Target, archaeal holo-[acyl-carrier-protein] synthase: MITIGVDIESVTRFRNIPLNENKEFYERVFTQKEIAYCTSKASPAQHFASRFCAKEACVKALLQHDPTWKLDLKHIEVRNDKHGRPSIKVVENTDIELAISMSHSLDTAIATVLATRGKK

Starting antibody Fv, numbered sequentially along each chain: VH: EVQLVESGGGLVRPGRSLRLSCTVSGFTFSKYSMSWVRQAPGKGLEWISFIRRKSQGGTKEYAASVKGRFTISRDDSKNIAYLQMNSLKTEDTAVYYCTRLLQISTPDYTVFVIEVWGQGTTVTVSS VL: DIQMTQSPSSLSASVGDRVTITCRTSQDIDDDLAWYQQKPGKAPKLLIFDADLLQTGVPSRFSGSGSGTVFTLTISSLQPEDFAAYYCQQYRRTPFTFGQGTRLEIK

Structure prediction before any mutation:
């Protein structure tokens, strides 16, 4: 079974809640590695918005496989390889394989996650 | 809530066999991979075996120190994991901990973290 | 096999002190590292996994950092109940291996 999650976010939302004034929120949602990655970029709010989208899309896709899961956004980590390609590292006892695509415009971020039950 | 209770430890002579049981409660056992870790008196921790949940093939892995002598198994209907220990040596003297594994997955690989520990059962191998 | 080396092997510290324990690995393990606390006569308890993720119920004075081959566990303000042995453990590949441990004595 394949499930799909999609999420869209305003980048302005994250500009209006800067990290240095909202540390509790950011530390609850994002891993230390995600915070380091996003703050290293010219537009941190854009990258935070994109990662938030990815986490939410991932939750939507996973809950379709098992609605009883209690998914913590911090346990869904978006990582980028040296070529900038995103992937998801998930802390959950699941056989689900995840694929992600992310995009943004000037003020909007979107992410799509495919969740496939594997047999590996 | 979540509980792992080891049993079956005791004093045994070298060359003999012993079976440890780990009875679990407070969670859906069939959804979790399990492992055994031991700690010799006054020493550090040594992982010795793990068994994947049946939905992932129920495959088993062993540390070199016990491979060929120990067998890990599980009975999901009874909520029990087992460690069959054959050809016991004095070096096998330790506290044996049953553990529940937490899965972490990436597109490239899957790893398992020792998340929950039982209280342990003591095995003494002595002549 | 991936060898794990902790430093120091023991230390004494006072309540309120900041304590740091280092774990070095013989191979790159990305962030597949856990920290455990073991009090005398008790089973180990998971503190941190994925190098820096705090396990549910663990006090926020505990933190972890590092990636690759060098990792640290930090206790920001030592409490009397933090007297214990601490172990790092890699789970990148089997056999899972532990550091030799660090004994923290409160003084």
């Amino acid at each position: 079974m394949i499930t799909i999650g999609v999420d869209i976010e305003s980048v302005t939302r994250f500009r209006n809640i800067p990290l240095n004034e909202n540390k509790e929120f950011y530390e609850r949602v994002f891993t230390q590695k995600e915070i380091a990655y996003c703050t290293s970029k010219a537009s941190p709010a854009q990258h935070f918005a994109s990662r938030f989208c990815a986490k939410e899309a991932c939750v939507k896709a996973l809950l379709q496989h098992d609605p009883t899961w209690k998914l913590d956004l911090k346990h869904i980590e978006v990582r980028n390889d040296k070529h900038g390609r995103p992937s998801i590292k998930v802390v959950e006892n699941t056989d689900i394989e995840l694929a992600i695509s992310m995009s943004h415009s000037l003020d909007t971020a979107i992410a799509t996650v495919l969740a496939t039950r594997g047999k590996k | 809530e979540v509980q792992l209770v080891e049993s079956g430890g005791g004093l045994v002579r070298p060359g003999r066999s012993l079976r440890l049981s780990c009875t679990v409660s407070g969670f859906t056992f069939s959804k979790y991979s399990m492992s055994w870790v031991r700690q010799a008196p006054g020493k550090g921790l040594e992982w010795i075996s793990f068994i994947r949940r049946k939905s992932q093939g129920g495959t088993k892995e062993y540390a070199a120190s016990v491979k060929g002598r120990f067998t890990i198994s599980r009975d999901d209907s009874k909520n029990i994991a087992y460690l069959q220990m054959n050809s016991l040596k004095t070096e096998d003297t330790a506290v044996y901990y049953c553990t529940r594994l937490l899965q972490i997955s990436t597109p490239d690989y899957t790893v398992f973290v020792i998340e929950v520990w039982g209280q342990g059962t003591t095995v003494t191998v002595s002549s | 096999d991936i060898q794990m080396t902790q430093s120091p092997s023991s230390l004494s510290a006072s309540v309120g002190d900041r304590v740091t324990i280092t774990c070095r690995t013989s191979q790159d393990i990305d962030d597949d590292l856990a920290w455990y606390q073991q009090k005398p006569g008790k089973a180990p308890k998971l503190l941190i996994f994925d190098a820096d993720l705090l396990q549910t119920g663990v006090p926020s004075r505990f933190s972890g950092s590092g990636s690759g081959t060098v990792f640290t566990l930090t206790i920001s303000s030592l409490q009397p109940e933090d007297f214990a042995a601490y172990y790092c453990q890699q789970y990148r590949r089997t056999p899972f291996t532990f550091g030799q441990g660090t004994r923290l004595e409160i003084k």

All structures and outcomes here are computed predictions, untested by experiment.

## Mutant 1

Problem: VH Gly58 has no steady target contact, VH Ser105 pairs backbones with target Val90, and VL Asp52 touches target Gln32 and forms a salt bridge with Lys33. Could VH p.Gly58Leu/p.Ser105Lys with VL p.Asp52Thr cost the binder some grip?

Solution: No, the predicted grip tightens, making this the working design. Lys105 keeps the backbone bond, lies against target Ile96 and Glu97, and forms a salt bridge with the latter. That may outweigh the bridges lost at VL 52 and between VL Asp31 and target Lys89. Thr52 still touches target Gln32; Leu58 makes no steady contact.

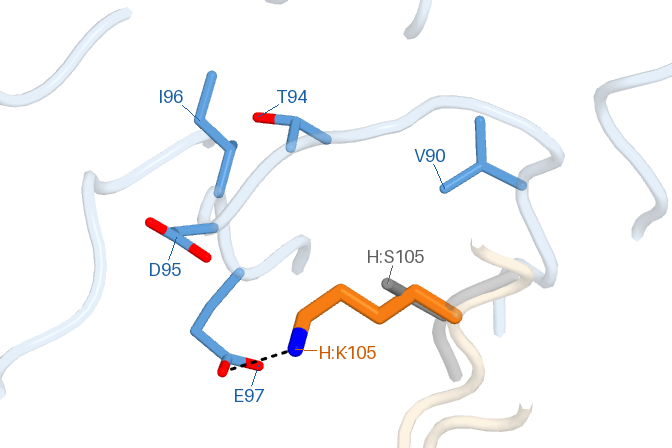
VH p.Ser105Lys near target Val90, Ile96 and Glu97, with the old side chain gray, the new orange and target residues blue. Dashes in these pictures mark polar contacts in a single prediction; the discussion ignores those that don't recur across predictions.

## Mutant 2

Problem: VL Asp30 and Asp31 both form salt bridges with target Lys33 and Arg79, and Asp31 sits near target Glu77. How does VL p.Asp30Ser/p.Asp31Glu alter the interaction?

Solution: The predicted interaction is enhanced, and both mutations stay. Ser30 loses contact, while the longer Glu31 keeps both bridges without crowding target Glu77, plausibly easing repulsion between acids. VH Lys105 loses its packing but retains its bridge.

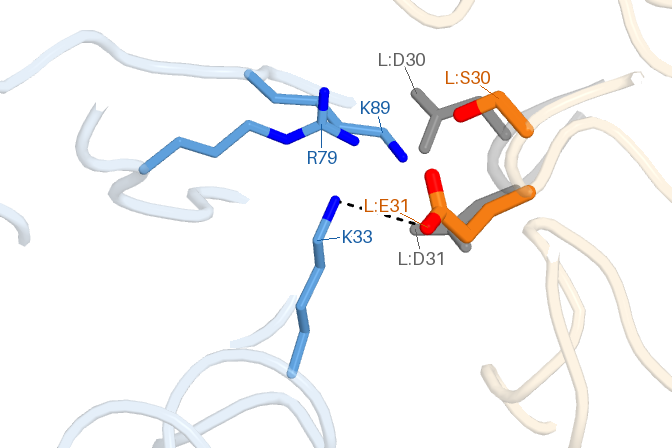
VL p.Asp30Ser/p.Asp31Glu beside target Lys33, Arg79 and Lys89.

## Mutant 3

Problem: VH Ser55 hydrogen-bonds to target Asp95, and VH Leu101 grazes target Asn93. Is the binder improved by VH p.Ser55Gln/p.Leu101Ala?

Solution: It appears not; predicted binding worsens sharply, so the working design stands. Ala101 still grazes target Asn93, but Gln55 only brushes target Lys120. Both Ser55's bond and VH Arg53's salt bridge to target Asp95 disappear, a likely cause.

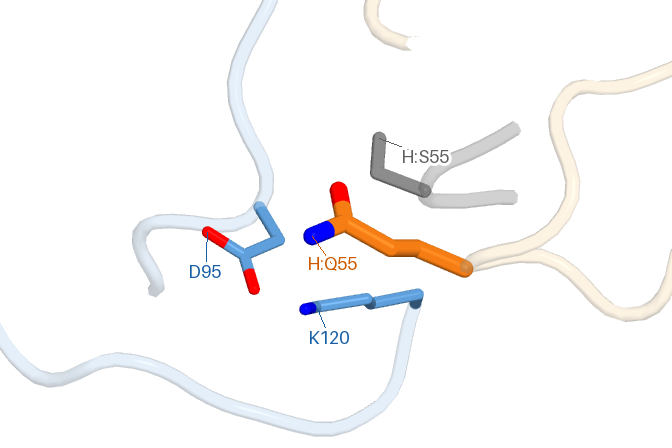
VH p.Ser55Gln near target Asp95 and Lys120.

## Mutant 4

Problem: VH Gln103 hydrogen-bonds along target Glu92, Asn93 and Thr94, while VL Leu53 rests on target Lys74. Would VH p.Gln103Arg with VL p.Leu53Phe be a step backward?

Solution: Yes, modelled binding is much worse, and both are dropped. Phe53 additionally reaches target His75. Arg103 lies along the target's loop but keeps only the bond to Thr94, and neighboring CDR-H3 packing is lost. Arginine may be too long here.

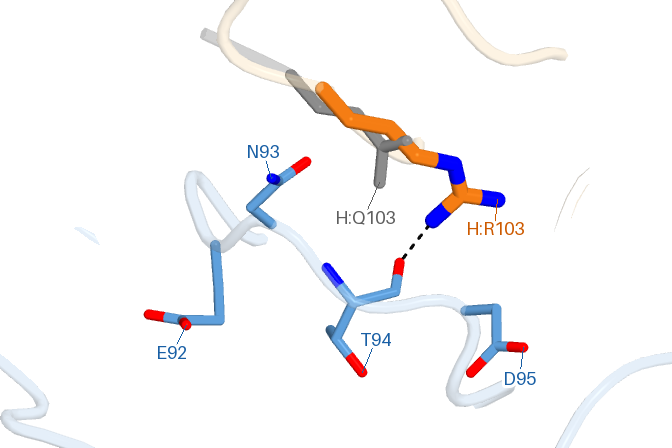
VH p.Gln103Arg against target Glu92, Asn93, Thr94 and Asp95.

## Mutant 5

Problem: VH Tyr32 leans on target Asn93, and the framework residue VL Phe49 on target Val91. Could VH p.Tyr32Ile with VL p.Phe49Leu weaken the binder's hold?

Solution: No, the computed hold tightens, and this becomes the working design. Both smaller side chains keep their partners, while VL Glu31 gains a salt bridge with target Lys89. Shedding the rings may let the surfaces settle together better.

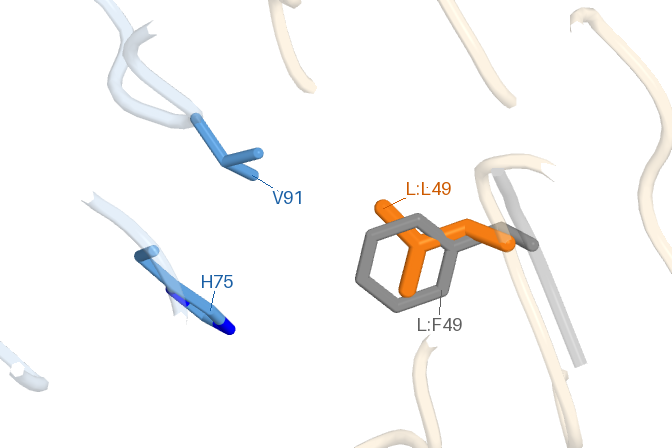
VL p.Phe49Leu near target His75 and Val91.

## Mutant 6

Problem: VH Leu102 covers target Val91, and VH Gln103 bonds along target Glu92 to Thr94. What does VH p.Leu102Ile/p.Gln103Tyr do to the interaction?

Solution: The predicted interaction is greatly diminished, and neither mutation stays. Ile102 touches target Val91 and Asn93, but Tyr103 merely rests on target Thr94 and Asp95. The ring probably cannot replace glutamine's hydrogen bonds, and salt bridges to target Asp95 and Lys89 also break.

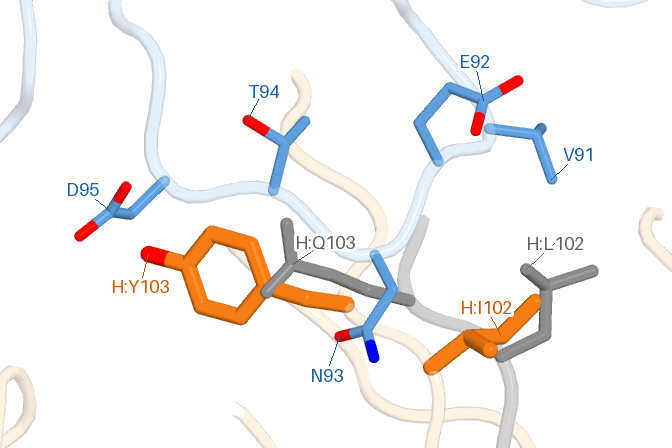
VH p.Leu102Ile/p.Gln103Tyr along target Val91 to Asp95.

## Mutant 7

Problem: VH Ile32 contacts target Asn93, and VH Thr106 target Lys89. VH Arg53 binds target Asp95 and the Thr94 backbone. Does VH p.Ile32Thr/p.Arg53Lys/p.Thr106Pro improve the binder?

Solution: It appears not; predicted binding falls steeply, and the mutant is discarded. Pro106 preserves its contact, but Thr32 hardly reaches target Asn93, and Lys53 keeps only the salt bridge. Arginine's branched tip may be needed to hold both partners.

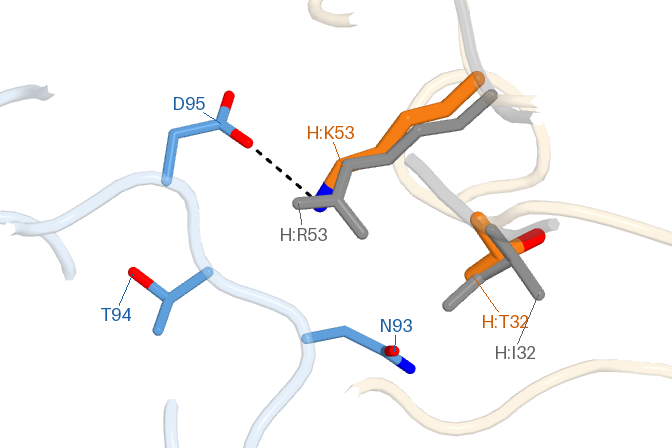
VH p.Ile32Thr/p.Arg53Lys beside target Asn93, Thr94 and Asp95.

## Mutant 8

Problem: VH Ser55 bonds to target Asp95, and VH Ile104 lies across target Lys89 and Val91. Would VH p.Ser55Asp/p.Ile104Val set the binder back?

Solution: Yes, computed binding is far worse, so neither is kept. Val104 retains both partners, but Asp55 places a negative charge beside target Asp95, and VH Arg53 loses its hold on the loop. Repulsion is the likeliest explanation.

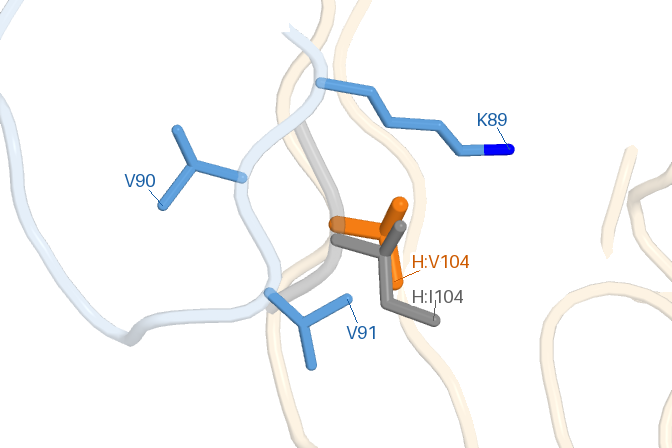
VH p.Ile104Val against target Lys89, Val90 and Val91.

## Mutant 9

Problem: VH Gln103 bonds to the target's loop through both backbone and side chain, and VH Lys105 pairs with target Glu97. Could VH p.Gln103Asp/p.Lys105Ile cost some grip?

Solution: Yes, the predicted grip loosens greatly, and the working design stands. Both positions keep their backbone bonds. However, aspartate cannot donate glutamine's side-chain hydrogen bonds, and Ile105 trades the salt bridge for contact with target Thr94. Either loss could matter.

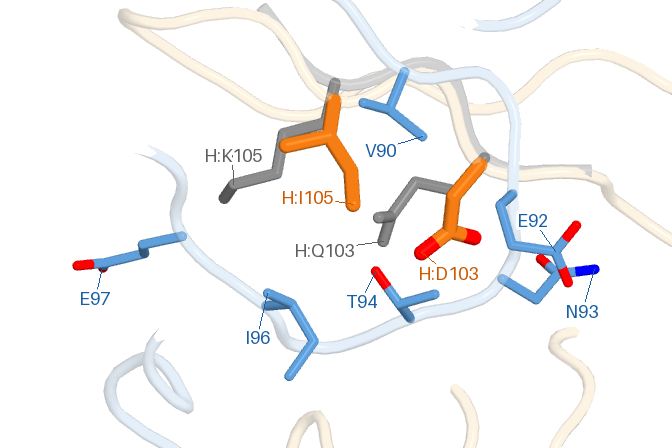
VH p.Gln103Asp/p.Lys105Ile near target Val90, Glu92, Thr94 and Glu97.

## Mutant 10

Problem: VH Arg53 holds target Thr94 and Asp95, while VH Ile104 sits on target Lys89 and Val91. How does VH p.Arg53Tyr/p.Ile104Leu change the interaction?

Solution: The modelled interaction is much diminished, and both are dropped. Leu104 keeps the same partners, whereas the uncharged Tyr53 only skims target Thr94. Losing arginine's bonds probably hurts, as may the broken bridge between VL Glu31 and target Lys89.

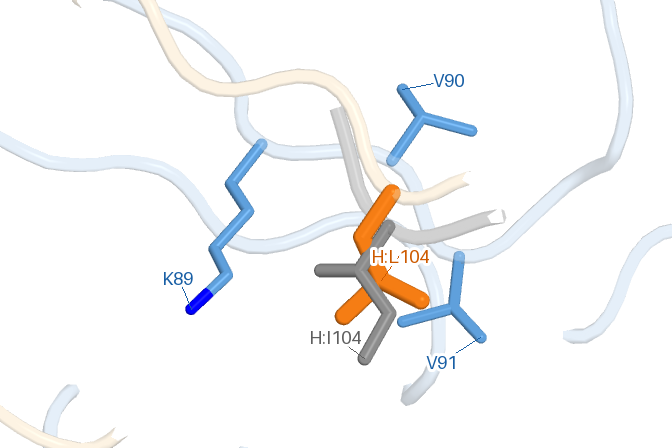
VH p.Ile104Leu against target Lys89, Val90 and Val91.

## Mutant 11

Problem: VH Ile32 rests on target Asn93, and VH Ser55 bonds to target Asp95. Is the binder improved by VH p.Ile32Leu/p.Ser55Gln?

Solution: It appears not; predicted binding is far poorer, and neither stays. Leu32 keeps its contact, but Gln55 again fails to bond with target Asp95, suggesting that a short hydroxyl suits this spot.

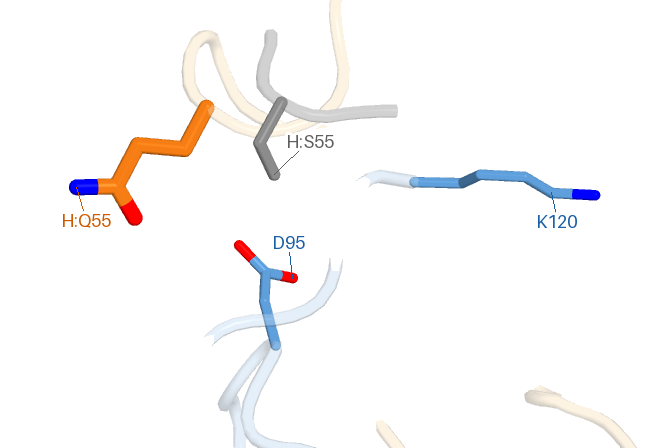
VH p.Ser55Gln beside target Asp95 and Lys120.

## Mutant 12

Problem: VH Ile32 touches target Asn93, and VL Thr52 target Gln32. Would restoring the starting residues, through VH p.Ile32Tyr and VL p.Thr52Asp, be a step backward?

Solution: Yes, a large one in the prediction, so the working design stands. Yet Tyr32 still touches target Asn93, and Asp52 adds a hydrogen bond to target Gln32 and a salt bridge with Lys33. The contacts do not explain this result.

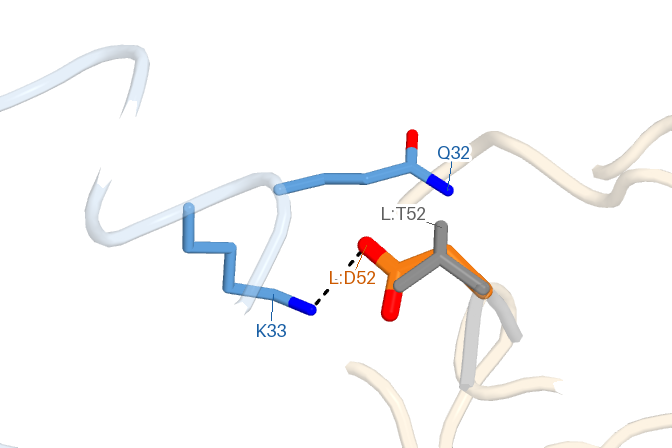
VL p.Thr52Asp beside target Gln32 and Lys33.

## Mutant 13

Problem: VH Arg53 and Lys105 form salt bridges with target Asp95 and Glu97, respectively. Could VH p.Arg53Tyr/p.Lys105Ser loosen the grip?

Solution: Yes, the predicted grip loosens drastically, and the mutant is discarded. Tyr53 scarcely meets the loop, and Ser105 keeps only its backbone bond to target Val90. Both target acids lose their positive partners, which likely explains the drop.

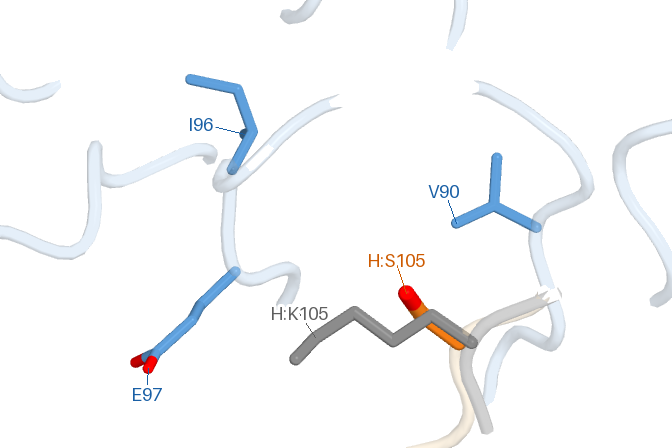
VH p.Lys105Ser near target Val90, Ile96 and Glu97.

## Mutant 14

Problem: VH Thr106 presses on target Lys89, while VL Thr94 has no steady target contact. How does VH p.Thr106Ser with VL p.Thr94Ser alter the interaction?

Solution: The predicted interaction is enhanced, and both are carried forward. Ser106 only brushes target Lys89, and Ser94 still makes no steady contact, so the contacts offer no clear reason.

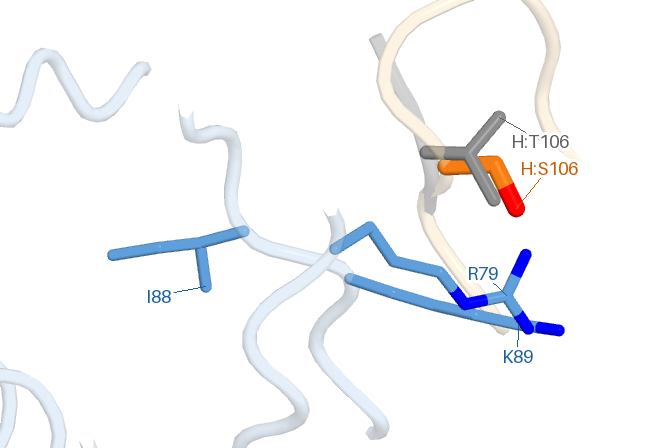
VH p.Thr106Ser near target Arg79, Ile88 and Lys89.

## What the target wants

Mutant 14 is the best design overall, predicted to be far better than the start, with a confidently modelled interface: VH: EVQLVESGGGLVRPGRSLRLSCTVSGFTFSKISMSWVRQAPGKGLEWISFIRRKSQGLTKEYAASVKGRFTISRDDSKNIAYLQMNSLKTEDTAVYYCTRLLQIKSPDYTVFVIEVWGQGTTVTVSS VL: DIQMTQSPSSLSASVGDRVTITCRTSQDISEDLAWYQQKPGKAPKLLILDATLLQTGVPSRFSGSGSGTVFTLTISSLQPEDFAAYYCQQYRRSPFTFGQGTRLEIK

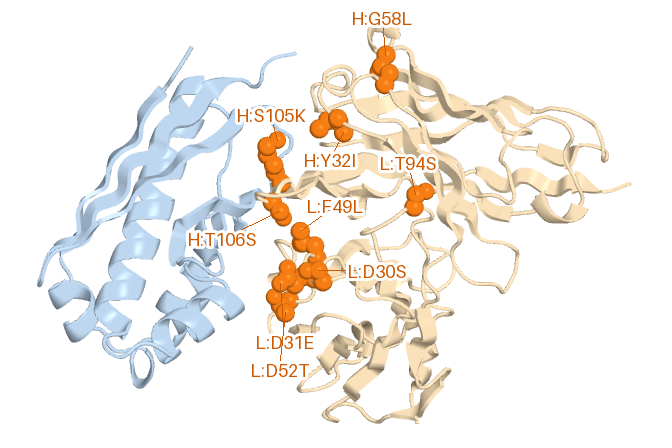
The final complex, with the target pale blue, the binder pale orange and side chains that differ from the start as orange spheres.

No mutation was tested alone, so individual preferences are inferences. The predictions favor a CDR-H3 that pairs backbones with target Val90 and Glu92, with VH Gln103 adding side-chain hydrogen bonds to the loop. Target Asp95 suits VH Arg53 together with the short hydroxyl of VH Ser55, and target Glu97 suits VH Lys105.

Aliphatic side chains are favored around target Val91 (VH Leu102, VH Ile104 and VL Leu49) and against target Asn93 (VH Ile32). The target's basic patch of Lys33, Arg79 and Lys89 suits the acids VL Glu31 and Asp50, although the favored designs have neutral residues at VL 30 and 52.

The predictions argue against replacing VH Arg53 or Gln103, putting glutamine or an acid at VH 55, removing the charge at VH 105, or assuming that another salt bridge always helps.